Designing a minibinder against a CNP1-like protein

The target was a CNP1-like family protein from Polynucleobacter necessarius.

Target sequence: MHPQASLVPFYVSQRTIFKFAVDTNSIQIGADSVTRYIVVITNPSGGQQTQYEGICCDSFQWRLYGTLENNSWKENPLSSWRAIQSDIANRYQAALAQGAFCNFNNQEKSIRAILQSLNPKEFNGGTKPTNSFGEMN

Starting binder: SIEEIVEKIYEKIMEEFEKEYKEEFKEALSKAKDEEEKKDIAKFVHKMLIINKFSGYDPDVDPDDAEEIKKIVASKLYEELLEIMNQ

Computed backbone of the complex, before any changes:
């Protein structure tokens, strides 16, 4: 169970049926250069899945450590490092790595830089880096 | 059609499962203590495939059809996991 004020939605695709948010208070960068974080995935019916994951920028891999079930963490029995596949537009690990956690040199960003990427209000002190696909209704 | 979309998504997820997860799934099953633990592993992997793989596909249809596609794909995936578990 997470404080809702720290959940920040992030863009994965224009038409996904799932919604994705990252818990910004959970983001840590370990001495092993792995960015670890909690992500909340909401399905179309409103049900939520909370997961603890890691992303390694230099290898472009991710790892699922566990899921939150009944207020306790259940470890992933298949907790290996896996490639982040960027050939699928809706893959949320690629969105986090490419949009927030990793720089153009495939290195982990600092917590401050990650939070700036995830919180678009801060970029209004400069040019919006944006998707250019924002549409008015 | 919904059937065509289901087949495309299912085949793509199964291709990724075979490449990334299947051998590790079998290894985890072989180390399980009993049938209850094997079922728990299969249920975890099923949920993981839906959350981490299906969520990456956008069928570009209305929401009711997308939910139906998800349910059918999820059912087909679980049946395959159970078949592997029982080998």
């Amino acid at each position: 169970m997470h404080p809702q004020a720290s959940l920040v939605p992030f863009y994965v695709s224009q038409r996904t049926i799932f919604k994705f948010a990252v818990d910004t208070n959970s983001i840590q960068i370990g001495a092993d250069s792995v960015t670890r974080y909690i992500v909340v995935i909401t399905n179309p019916s409103g049900g939520q899945q909370t997961q603890y994951e890691g992303i390694c920028c230099d290898s472009f891999q991710w790892r699922l450590y566990g899921t939150l079930e009944n207020n306790s963490w259940k470890e992933n029995p298949l907790s290996s490092w896996r490639a982040i596949q960027s050939d699928i537009a809706n893959r949320y690990q690629a969105a986090l790595a490419q949009g927030a956690f990793c720089n153009f040199n495939n290195q982990e960003k600092s917590i401050r830089a990650i939070l700036q990427s995830l919180n678009p209000k801060e970029f209004n002190g400069g040019t919006k880096p944006t998707n250019s696909f924002g549409e008015m209704n | 059609s919904i059937e065509e979309i289901v087949e495309k998504i299912y085949e793509k997820i199964m291709e990724e499962f075979e490449k990334e997860y299947k051998e590790e799934f079998k290894e985890a099953l072989s180390k399980a203590k009993d049938e209850e633990e094997k079922k728990d592993i299969a249920k975890f992997v099923h949920k993981m495939l839906i959350i981490n793989k299906f969520s990456g596909y956008d069928p570009d249809v209305d929401p009711d059809d997308a939910e139906e596609i998800k349910k059918i794909v999820a059912s087909k995936l679980y049946e395959e996991l159970l078949e592997i578990m029982n080998q």

The starting design had 87 residues and three helices. Helix 1 lay against target Leu78 and Arg82, while helix 2 crossed the target's strands from Pro77 to Phe18. The following loop and helix 3 met the target stretch from Arg15 to Phe18. Each variant was compared with the baseline, the best design up to that point. All structures and outcomes here were computed, not measured.

1. F25W+D58S changed binder Phe25, which grazed target Leu78, and Asp58, which rested on target Arg15 and Thr16. The variant scored level with the baseline, which was kept. Trp25 packed on Leu78 while Ser58 only brushed Arg15, so the effects may have cancelled.

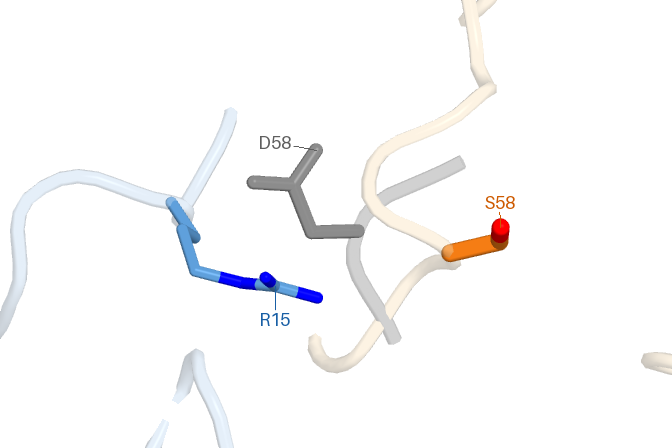
D58S beside target Arg15, with the old side chain gray, the new one orange and target residues blue. Only one of the repeated predictions is pictured each time, with dashes for its possible hydrogen bonds; the discussion ignores those that don't recur across predictions.

2. E20I+F44I replaced Glu20, hydrogen-bonded to target Arg82 and Gln85, and Phe44, which lay across target Leu64, Thr67 and Lys74 through Pro77. The model saw little difference. Ile20 lost both bonds and Ile44 packed only on Asn76, although new contacts, including binder Lys47 with target Gln49, may have compensated.

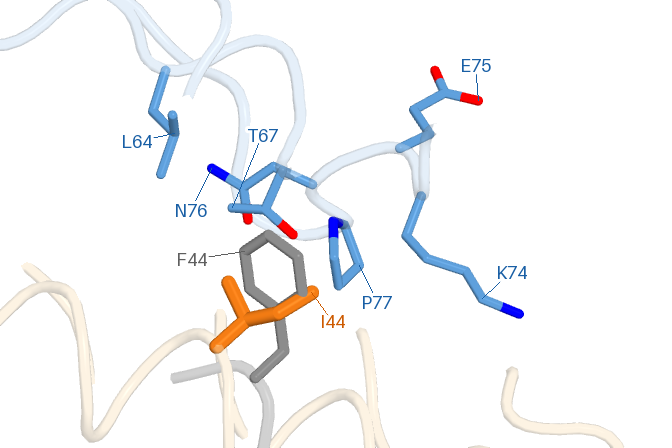
F44I with target Leu64, Thr67 and Lys74 through Pro77.

3. I51P+A66S altered Ile51, packed on target Ile41 and Gln49, and Ala66, which touched target Ile17. By the model, this variant was far less likely to bind, and it could not be placed reliably. Proline lacks the backbone hydrogen a helix needs and may have disrupted helix 2.

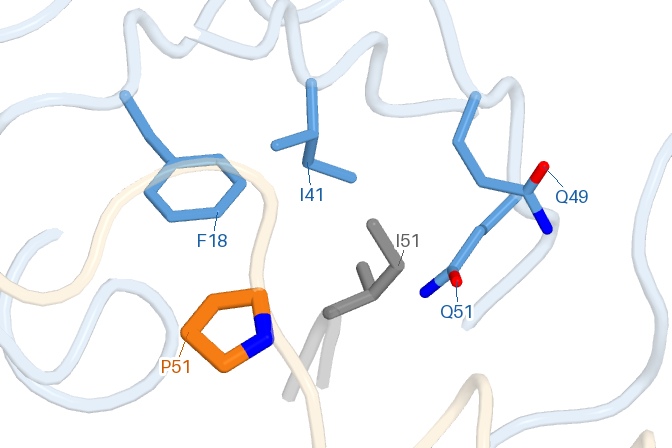
I51P overlaid near target Phe18, Ile41, Gln49 and Gln51.

4. D58E+E67D lengthened Asp58, next to target Arg15 and Thr16, and shortened Glu67, at the edge of target Pro44. The prediction hardly moved. Glu58 added a hydrogen bond to the Thr16 backbone and Asp67 lost steady contact, apparently an even trade.

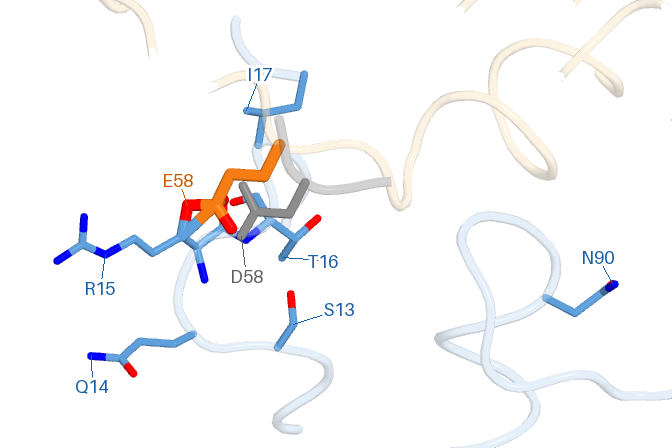
D58E beside target Arg15, Thr16 and Ile17.

5. Y21D+D60S replaced Tyr21, which lay on target Leu78 and Arg82, and Asp60, in light contact with target Arg15. A large predicted loss followed, with no dependable pose. Aspartate could complement arginine's charge, but probably could not replace the ring's broad packing surface.

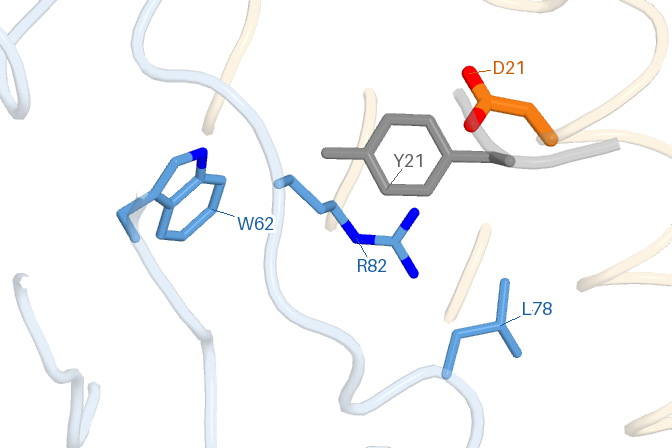
Y21D overlaid near target Trp62, Leu78 and Arg82.

6. K47R+K53F changed Lys47, salt-bridged to target Glu69, and Lys53, which skimmed target Gln85. The variant scored above the baseline and replaced it. Arg47 kept the bridge, hydrogen-bonded to target Gln49 and packed on target Thr67, whereas Phe53 just reached target Arg91. Arginine's broad head can serve several partners at once, which may have helped, though neither substitution was tested alone.

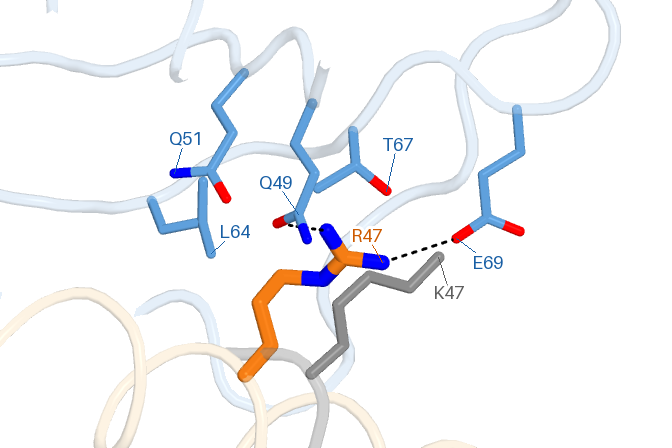
K47R among target Gln49, Thr67 and Glu69.

7. E20N+F53Y acted on two light contacts, Glu20 near target Arg82 and Gln85, and Phe53 near target Arg91. The result was a predicted gain, and both substitutions were carried forward. Asn20 made a backbone hydrogen bond to Arg82, and Tyr53 settled on target Ile88. These contacts may have outweighed the loss of salt bridges to target Arg15 and Arg91.

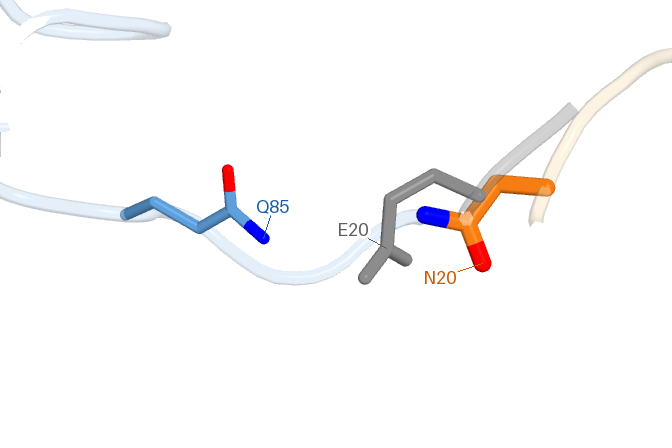
E20N near target Gln85.

8. A28G+F54R replaced Ala28, which brushed target Leu78, and Phe54, which packed on target Ile17 and Phe18 and made a backbone hydrogen bond to target Thr16. The variant fell far below the baseline. Gly28 still grazed Leu78, but Arg54 held no lasting contact. A charged side chain probably suited that hydrophobic patch poorly, and glycine may have loosened helix 1.

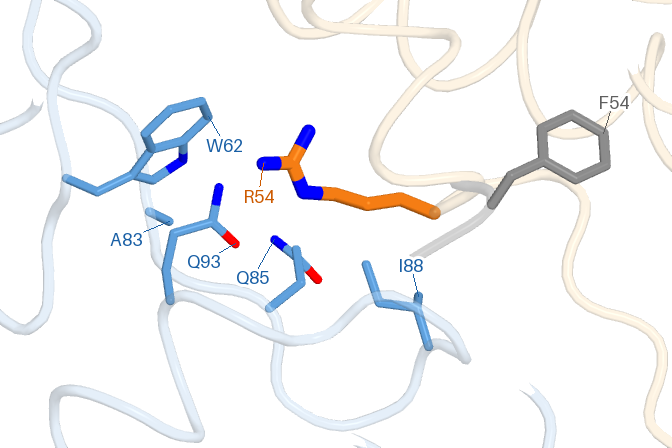
F54R overlaid with target Trp62, Gln85, Ile88 and Gln93.

9. K12S+E24L changed Lys12, marginally touching target Ile88, and Glu24, which packed on target Leu78 and formed a salt bridge with target Arg82. Binding became much less likely, by the model. Ser12 lost contact, and Leu24 kept the packing without the bridge, suggesting that the negative charge mattered here.

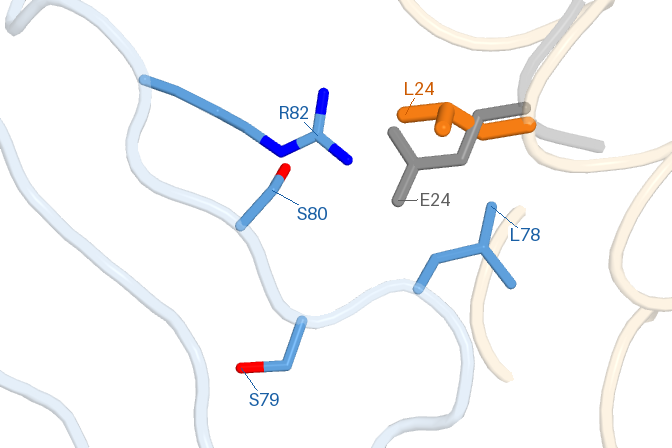
E24L beside target Leu78, Ser80 and Arg82.

10. F44K+V45I+Y53F+S55F altered Phe44 in its broad site around target Thr67, Val45 on target Leu78, and Tyr53 on target Ile88. Ser55 had packed on target Phe20 and Tyr92 and hydrogen-bonded to target Thr16 and Arg91. The predicted loss was large. Ile45 stayed on Leu78 and Phe53 moved to target Ala89, but Lys44 packed only on target Pro77. Phe55 lay on Thr16 and target Phe18 without either bond, perhaps too bulky for serine's niche.

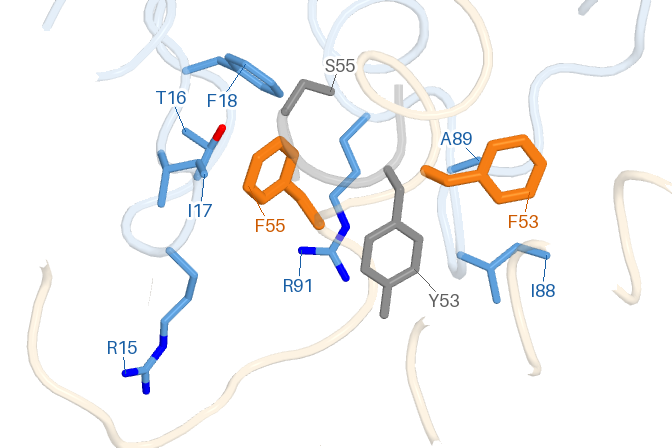
S55F and Y53F overlaid with target Thr16, Phe18, Ile88, Ala89 and Arg91.

11. N20E+R47K+P63L+E67I reversed two accepted substitutions, at Asn20 (bonded to target Arg82) and Arg47 (on target Gln49, Thr67 and Glu69). It also changed Pro63 on target Arg15 and Glu67 on target Pro44. The variant scored far lower and yielded no trustworthy complex. Since the starting design had docked with Glu20 and Lys47, the reversals alone seemed an unlikely explanation.

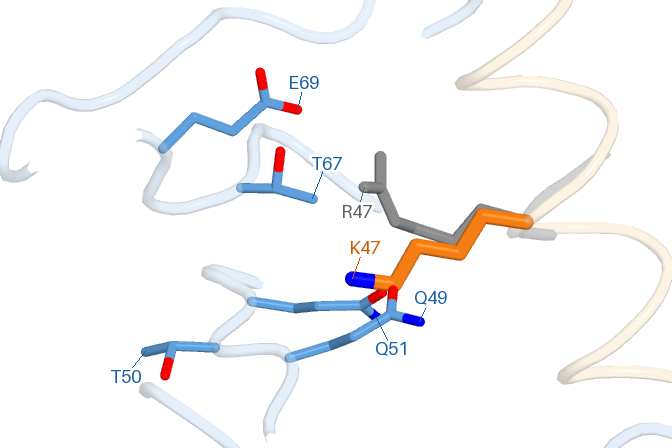
R47K overlaid near target Gln49, Thr67 and Glu69.

12. Y21F+I50T+Y57W+A66G changed Tyr21 on target Arg82, Tyr57 on target Arg15, and Ile50 and Ala66, which skimmed target Phe18 and Ile17 respectively. The model rated it less likely to bind. Phe21 preserved its packing, but Trp57 made only glancing contacts, and Thr50 and Gly66 made no steady ones. Several small packing losses may have added up.

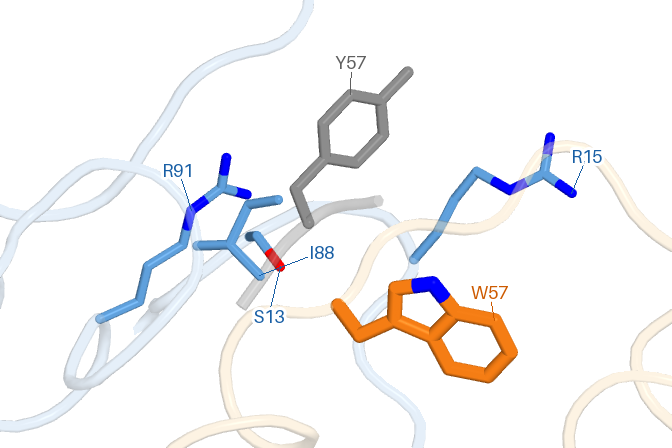
Y57W near target Arg15, Ile88 and Arg91.

13. Y21H+D40E+Y53W+D58N replaced Tyr21 on target Arg82, Asp40 in a salt bridge with target Lys74, Tyr53 on target Ile88, and Asp58 at the fringe of target Arg15. It scored well below the baseline, a large drop. His21 and Trp53 still packed, and Asn58 bonded to the Arg15 backbone. Glu40, however, left Lys74 and approached target Glu69, plausibly exchanging attraction for repulsion.

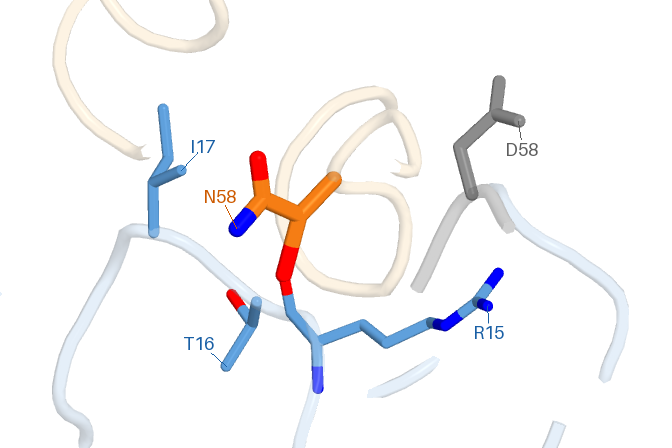
D58N overlaid with target Arg15, Thr16 and Ile17.

14. F44Y+R47T changed Phe44, spread over target Leu64, Thr67 and Lys74 through Pro77, and Arg47, engaged with target Gln49, Thr67 and Glu69. This gave a predicted loss. Tyr44 kept the packing and added hydrogen bonds to Thr67 and the Lys74 backbone. Short, uncharged Thr47 gave up arginine's salt bridge and hydrogen bond, the likelier cause.

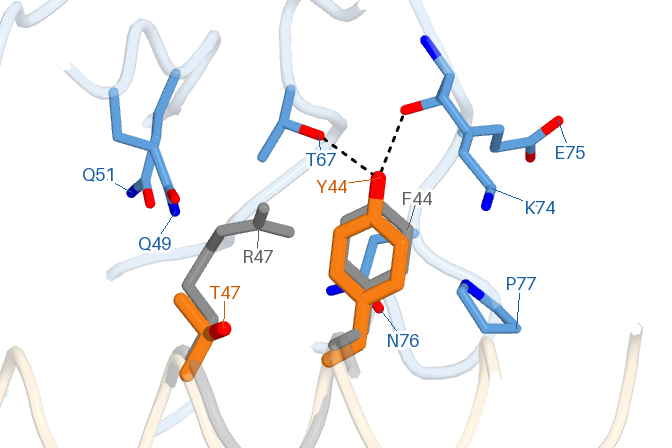
F44Y and R47T with target Gln49, Thr67, Glu69 and Lys74.

15. E16H+Y21H+D58W+K70R altered Glu16 and Asp58, which grazed target Gln85 and Arg15 respectively, Tyr21 on target Arg82, and Lys70 on target Ile17 and Phe18. The variant came in below the baseline. All four kept similar contacts, and His21 even bonded to Arg82, although binder Asn20 stopped doing so. The contacts offered no clear explanation.

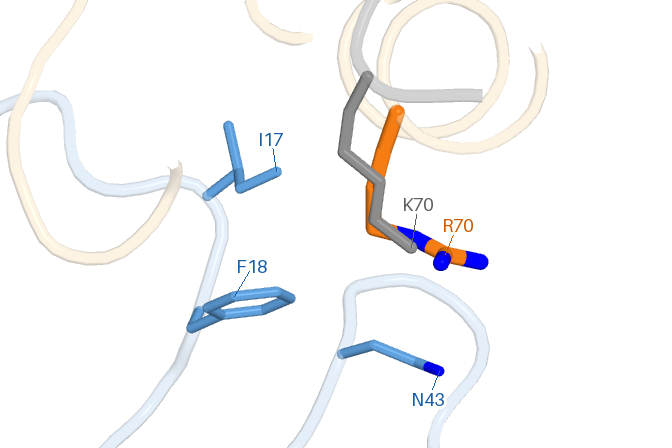
K70R beside target Ile17, Phe18 and Asn43.

16. F25E+I41P replaced Phe25, at the edge of target Leu78, and Ile41, which covered target Pro77 and Leu78. By the model, binding was far less likely. Glu25 still brushed Leu78, while Pro41 packed only on Pro77. A charge beside leucine and a proline within helix 2 could each have done harm.

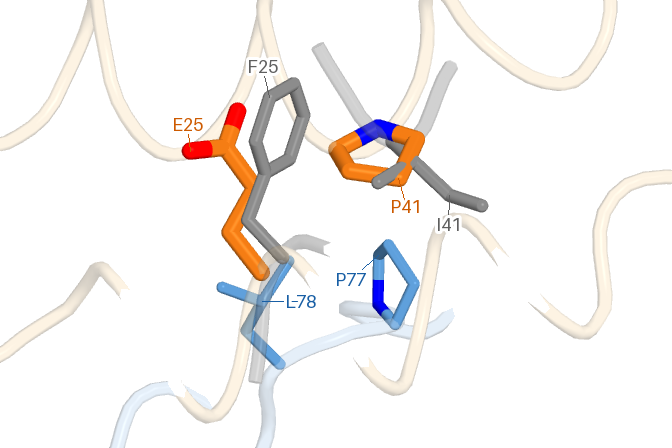
I41P and F25E near target Pro77 and Leu78.

17. F44Y+Y53F+E67V+K70M changed Phe44 in its site around target Thr67 and Lys74, Tyr53 on target Ile88, Glu67 on target Pro44, and Lys70 on target Ile17 and Phe18. It scored above the baseline and took its place. Tyr44 made the same two hydrogen bonds as in variant 14, now with Arg47 retained, and Phe53 packed on target Ala89. Val67 covered Ile17 and Pro44, and Met70 covered both plus Phe18. Nonpolar side chains plausibly suited that patch better than charged ones, though the four shared the credit.

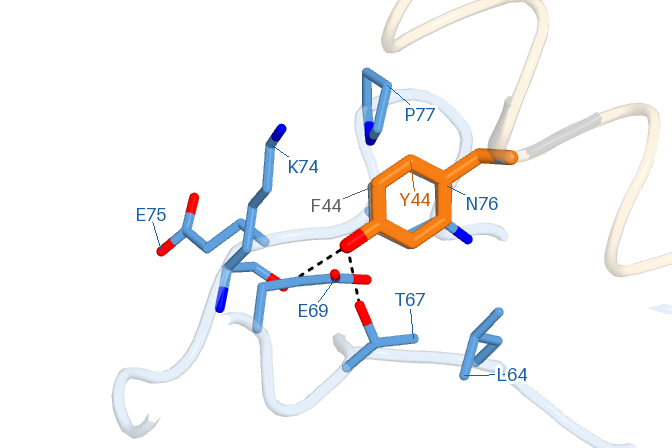
F44Y with target Leu64, Thr67 and Lys74 through Pro77.

Variant 17 was the best design overall. It carried E20N+F44Y+K47R+K53F+E67V+K70M relative to the start and scored far above it, with a confidently predicted interface.

Final binder: SIEEIVEKIYEKIMEEFEKNYKEEFKEALSKAKDEEEKKDIAKYVHRMLIINFFSGYDPDVDPDDAVEIMKIVASKLYEELLEIMNQ

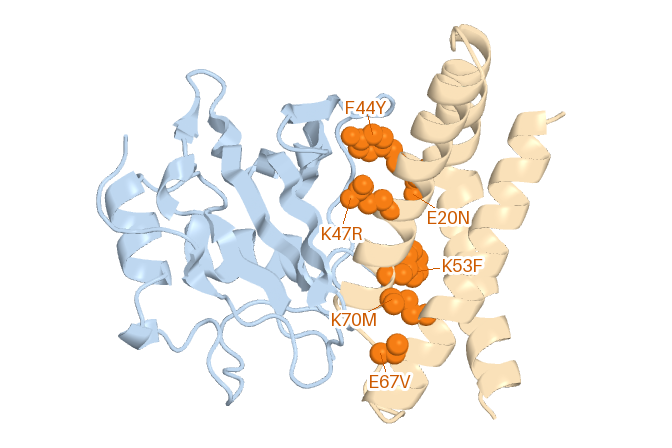
The final complex, with the target pale blue, the binder pale orange and side chains that differ from the start as orange spheres.

Since substitutions always came in groups, each preference is an inference. On helix 2, the predictions favored tyrosine at 44, packing and hydrogen-bonding around target Thr67 and Lys74, and arginine at 47, spanning target Gln49 and Glu69. They favored hydrophobic binder residues on two patches: Ile41 and Val45 around target Pro77 and Leu78, and Phe54, Val67 and Met70 around target Ile17, Phe18 and Pro44. Binder Met48, Ile51 and Asn52 held the middle, with an aromatic ring at 53 and a small serine at 55.

Facing target Arg82, the predictions favored binder Asn20, Tyr21 and an acidic Glu24, while the short Asp40 paired with target Lys74. They disfavored prolines within helix 2, charges in place of the rings at 21, 44 and 54, bulk at 55, and losing the salt bridges at 24, 40 and 47.